The starting design was a helical minibinder of 92 residues, modelled lying against the β-strands of its target, a DUF3224 domain-containing protein.

Target sequence: MGRGTTATGTFELTSFQPEAIDEAPGAALGRVVITKVFTGDLAGESTVHMSSVMDVEGAPAAYVAVERFTGELAGRKGSFVFLHCAPGTAGEELAIRVVAGTGTDELAGITGSLDITRTEDGGHTYVLDYILG

Starting binder sequence: SEEAVRRVRRLFRVLRETHEAVMANPQAVTADPLAFPLMQAYIVRRQLRRVLAEAAEEHREELRRQLARAEEIIDQLLDLLLGPEGFAKQQQ

Co-folded model of the target and the binder:
């Protein structure tokens, strides 16, 4: 049984593109595509497909997203998918996990979880705890 | 209609409150959850534009101020989310 490994670094969001807004009476839904560039143990790019929910008063309520990363993890080339679930707006409620079965090439079999944090200077840091196959 | 003006006024108030909360503690908001308030802001701007186009004269000045503020909120959230360099690229 392999032990988990920790990968760290930073990321920058490079675009935010709204794709759809569903404004039927009641809680509005939104779809947005976000792109990122990762630096550090993850070195590469990702595309996020986010679906958002606003409550009936118009405030942010929840989101889900799938994010495909492509590049290198600790020098291993491949891609895999993160799944985001935020059933509320508190940071503690955000869960991000590697979707089992989505790793390719040298990353086949990857599983894990991701934590992200904003820093005082406005940057973004991550900690990926992962296991390879 | 008057109902549409009242609805968009409520949406704008909630947007402003959300934005104030985000700006008061930006470190508590993770990058992906921050995209939420930006999506909210785009929705409110769209609604303000639609309502302003058909609003009675007595409402237009207020709606214009709210629209201008919503656009400022979008700019501030883009700067926070993407930083100055990324924000400039997105505006091209």
């Amino acid at each position: 049984m392999g032990r988990g490994t920790t990968a760290t670094g930073t990321f920058e969001l490079t675009s935010f593109q709204p794709e759809a807004i569903d404004e039927a009476p009641g809680a509005a839904l939104g779809r947005v595509v976000i792109t990122k560039v990762f630096t550090g143990d993850l070195a590469g790019e990702s595309t996020v497909h986010m679906s958002s929910v606003m409550d009936v008063e118009g405030a942010p309520a929840a989101y889900v997203a799938v994010e495909r990363f492509t590049g290198e993890l600790a020098g291993r080339k491949g891609s895999f998918v993160f799944l985001h679930c935020a059933p509320g707006t508190a940071g503690e409620e955000l869960a991000i996990r590697v979707v089992a079965g989505t790793g390719t090439d040298e990353l086949a079999g990857i599983t894990g979880s991701l934590d992200i944090t904003r820093t005082e200077d406005g940057g973004h840091t991550y900690v990926l705890d992962y296991i390879l196959g | 209609s008057e109902e549409a003006v009242r609805r968009v006024r409520r949406l704008f108030r909630v947007l402003r409150e959300t934005h104030e909360a985000v700006m008061a503690n930006p470190q508590a908001v993770t990058a992906d959850p921050l995209a939420f308030p930006l999506m909210q802001a785009y929705i409110v701007r769209r609604q303000l534009r639609r309502v302003l186009a058909e609003a009675a004269e007595e409402h237009r000045e207020e709606l214009r101020r709210q629209l201008a503020r919503a656009e400022e909120i979008i700019d501030q959230l883009l700067d926070l989310l993407l930083g100055p360099e990324g924000f400039a690229k997105q505006q091209q």

Helix 2 of the binder supplied most of the interface. Its Phe36 sat among target Met50, Ser52 and Pro60 to Tyr63, while its Leu38, Met39, Tyr42 and Ile43 covered a nonpolar surface including target Phe16, Pro18, Ile21 and Met54. Farther along, binder Arg50 formed a salt bridge with target Glu23. From helix 3, binder Leu81 and Leu82 leaned on target Leu13. Nothing was measured in the laboratory: all structures and effects on binding described here were computed.

Predicted binding strength for the p.Val14Phe/p.Phe36Val/p.Gln40Trp design was lower than for the starting design, which remained the current lead. The small valine at binder position 36 no longer reached target Met50, Ala61 or Ala62. Binder Trp40 kept a hydrogen bond to the backbone of target Gly58 but left Pro60, and binder position 14 shifted from target Ala59 to Glu57 and Gly58. Poorer filling around position 36 was a plausible cause, although the substitutions were not separated.

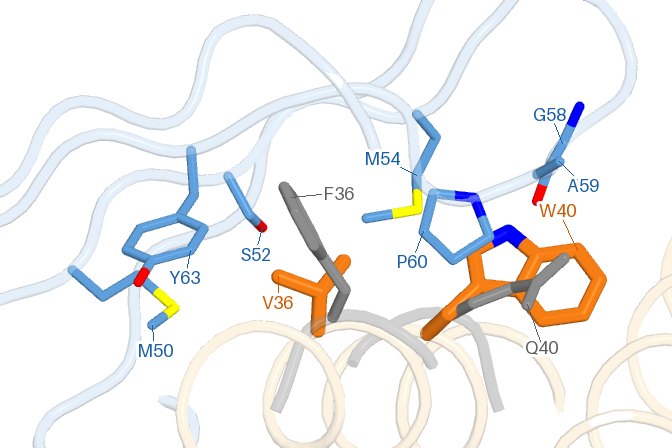
The p.Phe36Val/p.Gln40Trp substitutions, with old side chains in gray, new ones in orange, and target residues including Met50, Gly58, Pro60 and Tyr63 in blue. Throughout, dashed lines are the polar contacts of just the one model drawn; some don't hold up in repeat predictions, and the text doesn't count them.

On its own, p.Gln40Leu destabilized the modelled complex. The binder's glutamine had rested on target Met54 and Pro60 while hydrogen bonding to the backbone of Gly58. Leucine only grazed target Met54 and Gly58, and its side chain cannot form hydrogen bonds. The site therefore appeared to reward reach and a polar tip over hydrophobicity alone.

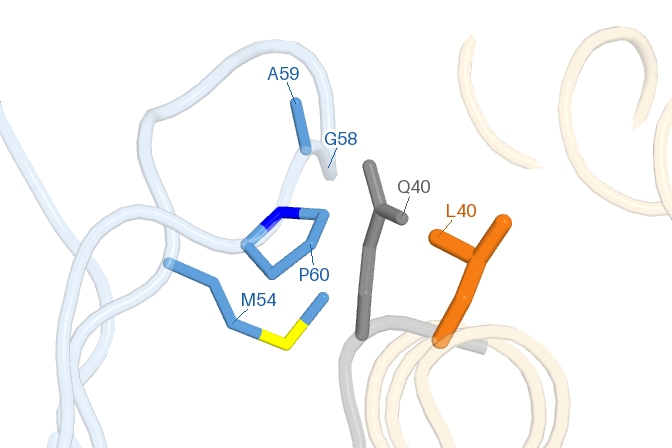
The p.Gln40Leu substitution beside target Met54, Gly58, Ala59 and Pro60.

The binder was next altered by p.Ala31Leu/p.Ile43Glu/p.Gln90Trp, and its predicted grip on the target loosened. Binder Ile43 had nestled against target Ile21, Ala28 and Met54, whereas glutamate, a charged group ill suited to that oily patch, merely brushed Ile21. Binder Trp90 lost the glutamine's hydrogen bond to the backbone of target Phe16, and binder position 31 stayed at the margin of contact. Either loss could have contributed.

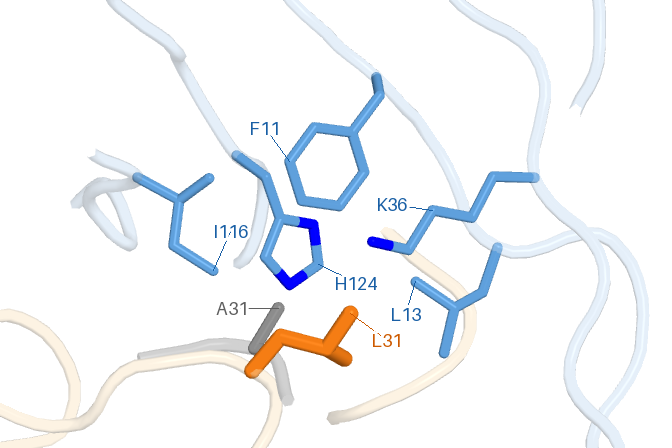
The p.Ala31Leu substitution near target Lys36, Ile116 and His124.

The prediction for p.Ala35Trp was no appreciable change in binding. The binder's alanine had touched target Phe16 and Met50; tryptophan kept Met50, left Phe16 and extended to Leu13, Tyr63 and His124. There seemed to be room for a large ring, but the wider contact brought no evident advantage, and the substitution was not kept.

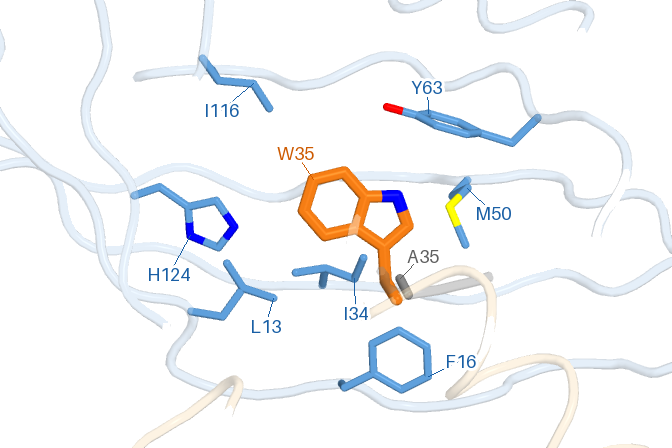
The p.Ala35Trp substitution among target Leu13, Phe16, Met50, Tyr63 and His124.

Changing the same position by p.Ala35Gln had no net effect on computed binding. Glutamine lay against target Phe16 and Ile34. Elsewhere, binder Asp32 gained a hydrogen bond to target Tyr63, while binder Met39 parted from target Met54. Position 35 thus looked tolerant of quite different side chains, and alanine stayed.

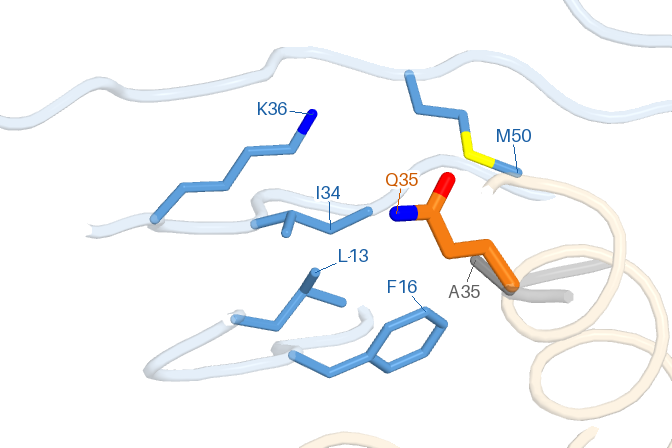
The p.Ala35Gln substitution with target Phe16, Ile34 and Met50.

Incorporating p.Met39Arg was predicted to reduce affinity. The binder's methionine had fitted against target Pro18, Ile21, Gly30 and Met54. Arginine lay instead among target Phe16, Val32, Met50, Ser52 and Tyr63, with no acidic partner. Burying a charge strips away its water, and this largely nonpolar surface probably offered too little in return.

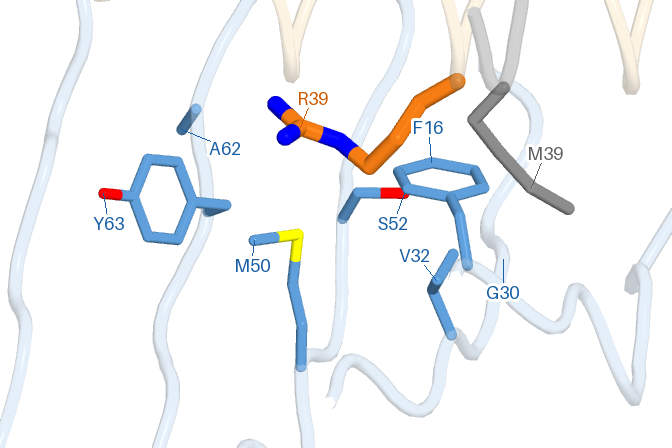
The p.Met39Arg substitution amid target Phe16, Val32, Met50, Ser52 and Tyr63.

Modelled binding strength for the p.Gly86Asn design was higher than for the current lead. Glycine, in binder helix 4, had made no lasting contact, whereas asparagine hydrogen bonded to target Glu12 and rested on Thr14. The amide plausibly gave this helix an added anchor on the target strand, outweighing some packing lost by binder Phe36. This design became the current lead.

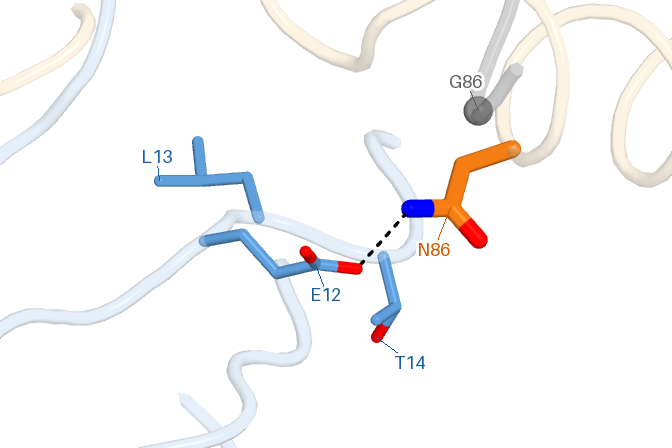
The p.Gly86Asn substitution alongside target Glu12, Leu13 and Thr14.

The combination p.Asp32Glu/p.Gln47Glu/p.Gln90Ile greatly destabilized the predicted complex. Binder Asp32 had hydrogen bonded to target Tyr63 and His84. The longer glutamate gave up those bonds and, although it paired with target Lys36, came close to the like charge of target Glu67. Binder Glu47 replaced a hydrogen bond to target Glu23 with another meeting of negative charges, and binder Ile90 lost the bond to the backbone of target Phe16. Repulsion and lost hydrogen bonds probably acted together.

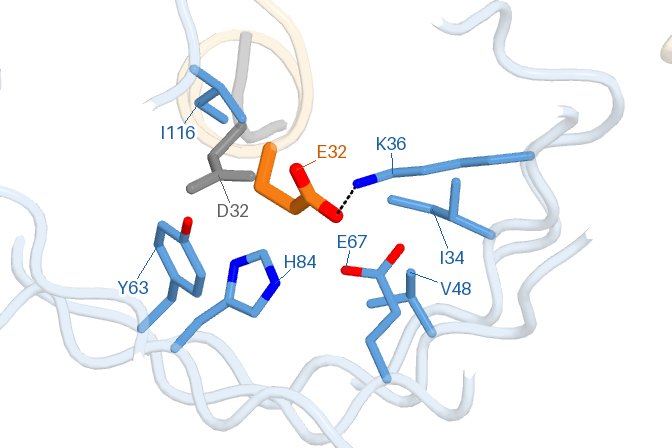
The p.Asp32Glu substitution near target Lys36, Tyr63, Glu67 and His84.

When the binder was altered by p.Val29Gln, its expected grip stayed about as it was. This loop position only skimmed the target, at Arg118 with valine and at Gly91 with glutamine, and packing by binder helix 2 showed both gains and losses. So peripheral a side chain seemed to matter little, and valine was retained.

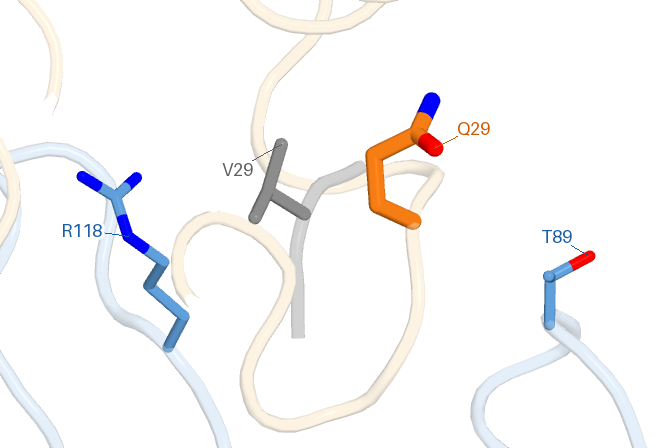
The p.Val29Gln substitution with target Thr89 and Arg118.

For p.Arg50Lys, the computed verdict was essentially no change. Lysine preserved the salt bridge to target Glu23, suggesting that either positive side chain could serve at this end of binder helix 2. The current lead kept its arginine.

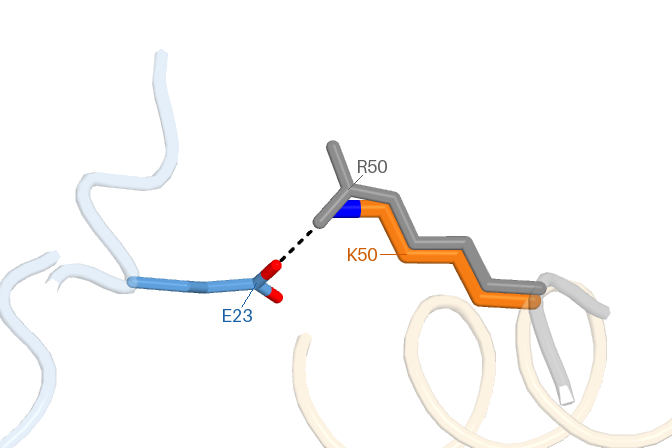
The p.Arg50Lys substitution beside target Glu23.

The binder was then changed by p.Pro37Ile, and enhanced binding was predicted. Both side chains made only glancing contact with target Pro60, so direct packing did not explain the result. Proline lacks the backbone NH that a helix uses for hydrogen bonding, and its removal may have let helix 2 settle differently. Neighbouring contacts did shift, with binder Thr30 meeting target Ile116 and Thr117 as binder Ala31 left target Ile116. The substitution joined p.Gly86Asn in the current lead.

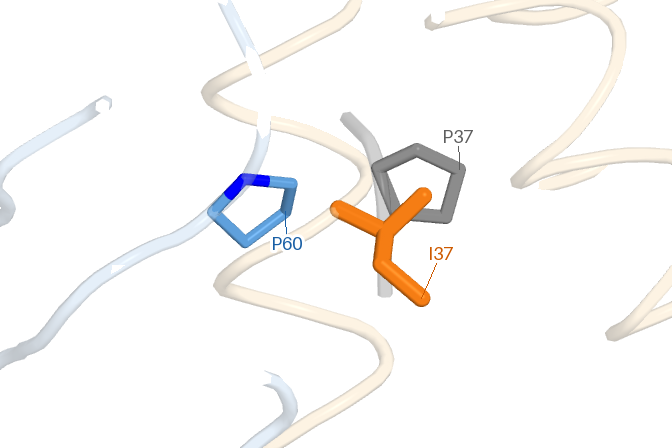
The p.Pro37Ile substitution next to target Pro60.

Incorporating p.Arg10Pro/p.Ile43Leu/p.Leu82Thr sharply reduced predicted affinity. Proline removed the salt bridge between binder Arg10 and target Glu57, and may also have disturbed helix 1. Binder Leu43 touched target Ile21 and Glu23 but no longer Ala28 or Met54, and the smaller, polar binder Thr82 let go of target Leu13. With losses on helices 1, 2 and 3 at once, no single substitution could be blamed.

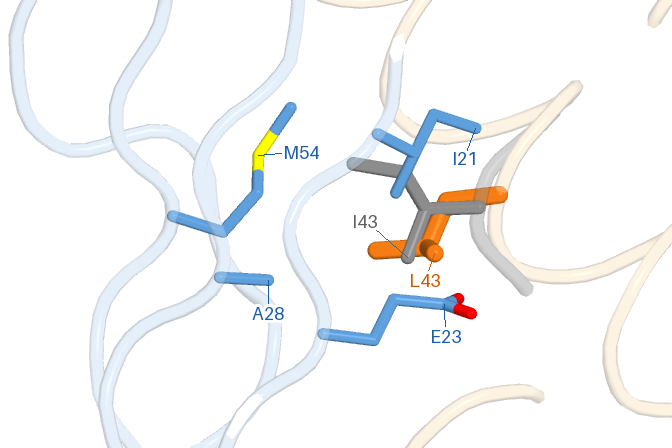
The p.Ile43Leu substitution among target Ile21, Glu23, Ala28 and Met54.

Computed binding strength for the p.Leu11Ala/p.Arg46His/p.Glu57Pro design exceeded that of the current lead. Binder His46 lay against target Ile21 and Glu23 as arginine had, with a hydrogen bond to Glu23 replacing the salt bridge, and binder Arg50 gained packing against that glutamate. Binder position 11 remained at the fringe of the interface, and binder position 57, in helix 3, had no persistent target contact before or after. The contacts offered no clear reason for the gain. All three substitutions were carried forward.

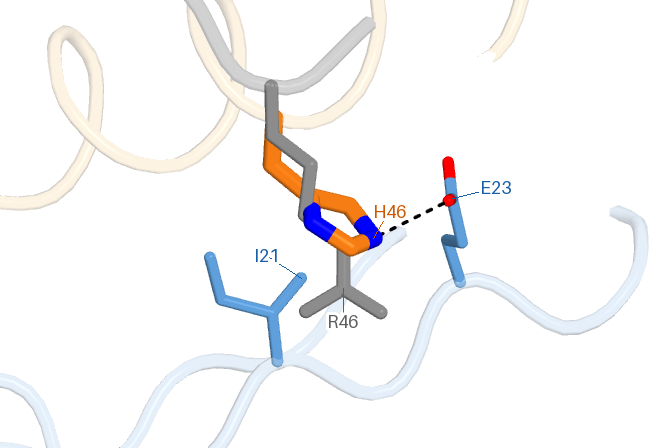
The p.Arg46His substitution beside target Ile21 and Glu23.

The substitution p.Asn86Ser was predicted to destabilize the complex. In the current lead, binder Asn86 hydrogen bonded to target Glu12 and to the backbone of Leu13. Serine kept only the packing on target Thr14. Polarity alone was apparently insufficient, and the reach and geometry of the amide seemed to matter.

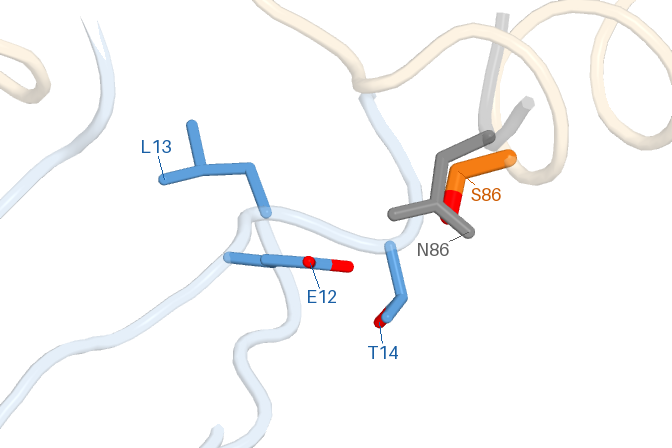
The p.Asn86Ser substitution alongside target Glu12, Leu13 and Thr14.

Altering the binder by p.Met39Trp/p.Leu78Val/p.Asn86Tyr loosened its modelled grip. Binder Trp39 spread over more of the target than methionine had and hydrogen bonded to target Ser52. However, binder Val78 fell short of target Phe16, and binder Tyr86 abandoned target Glu12 and Leu13 for the backbone of Phe16, to which binder Gln90 no longer bonded. The loss of Asn86 was a reasonable suspect given the serine result, but the effect of the tryptophan itself remained unknown.

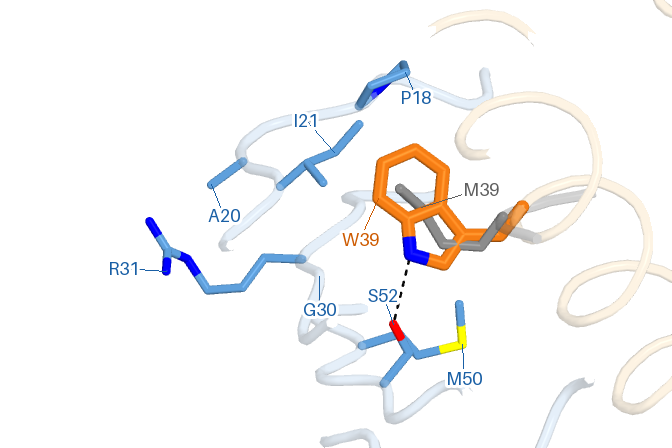
The p.Met39Trp substitution amid target Pro18, Ile21, Gly30, Met50 and Ser52.

The prediction for p.Phe36Leu was little or no change in binding. Leucine preserved nearly all the packing of the binder's phenylalanine, giving up target Ala61 and adding Met50. An aromatic ring therefore seemed dispensable if a sizeable nonpolar side chain filled the site. Phenylalanine stayed in the current lead.

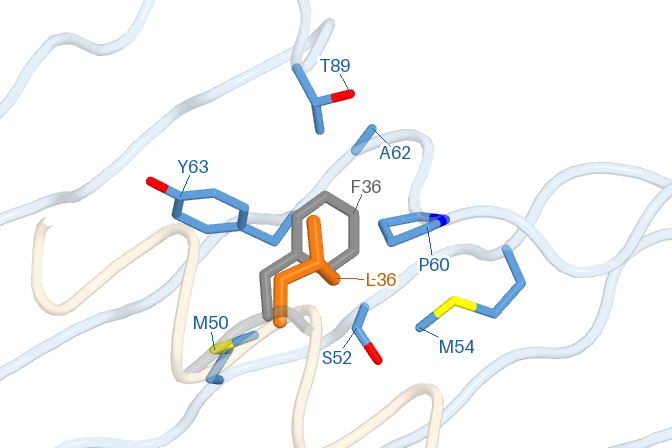
The p.Phe36Leu substitution among target Met50, Ser52, Met54, Pro60, Ala62 and Tyr63.

The binder was changed by p.Arg7Asn/p.Thr30Tyr/p.Ala35Trp, and predicted binding was impaired. Binder position 7 made no regular contact in either form. Binder Tyr30 lost the threonine's hold on target Ile116 and Thr117, and its loop shed hydrogen bonds to target Arg118 and Thr119. Binder Trp35 made broad contact, including a hydrogen bond to target Tyr63. Because tryptophan alone had been neutral, albeit in an earlier background, disruption of the loop seemed the likelier cause.

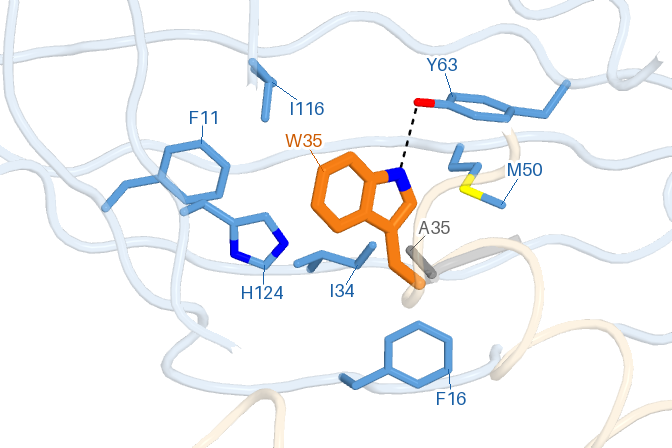
The p.Ala35Trp substitution with target Phe11, Ile34, Tyr63, Ile116 and His124.

The best design overall carried p.Leu11Ala/p.Pro37Ile/p.Arg46His/p.Glu57Pro/p.Gly86Asn. It was predicted to bind far better than the starting design, and its interface was modelled with confidence.

Final binder sequence: SEEAVRRVRRAFRVLRETHEAVMANPQAVTADPLAFILMQAYIVRHQLRRVLAEAAPEHREELRRQLARAEEIIDQLLDLLLGPENFAKQQQ

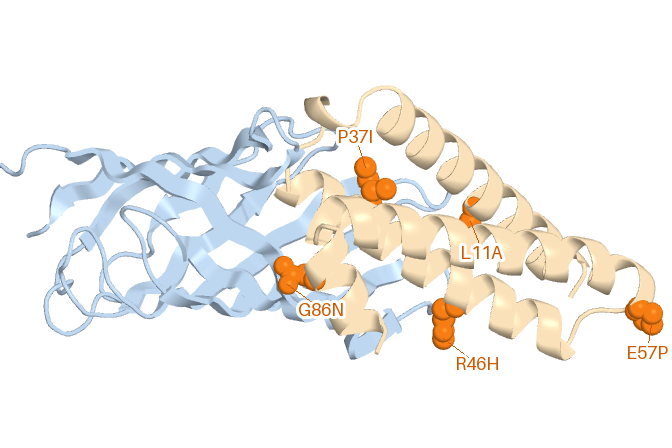
The whole final complex, with the target in pale blue, the binder in pale orange and the side chains that differ from the start as orange spheres.

Taken together, the predictions favored a binder that laid a nonpolar helical face across target Phe16, Ile21, Met54 and Pro60 to Tyr63. On the binder, this meant phenylalanine or leucine at position 36, supported by Leu38, Met39, Tyr42 and Ile43, with the helix 3 leucines at 78, 81 and 82 covering target Leu13 and Phe16. Isoleucine was preferred to proline at binder position 37, whereas positions 29 and 35 tolerated the single substitutions tried.

Around that core, the predictions favored well-placed polar groups: binder Asp32 for target Tyr63 and His84, binder Gln40 for the backbone of target Gly58, binder Asn86 for target Glu12 and Leu13, and binder Gln90 for the backbone of target Phe16. Of these, positions 40 and 86 had the support of single substitutions. Target Glu23 was suited by arginine or lysine at binder position 50, and binder His46 beside it was favored only as part of a group. The best design also held the binder loop around Thr30 against target Ile116 to Thr119. The models argued against burying a charge in the nonpolar face, placing acids near target Glu23 or Glu67, and trading established hydrogen bonds for added bulk.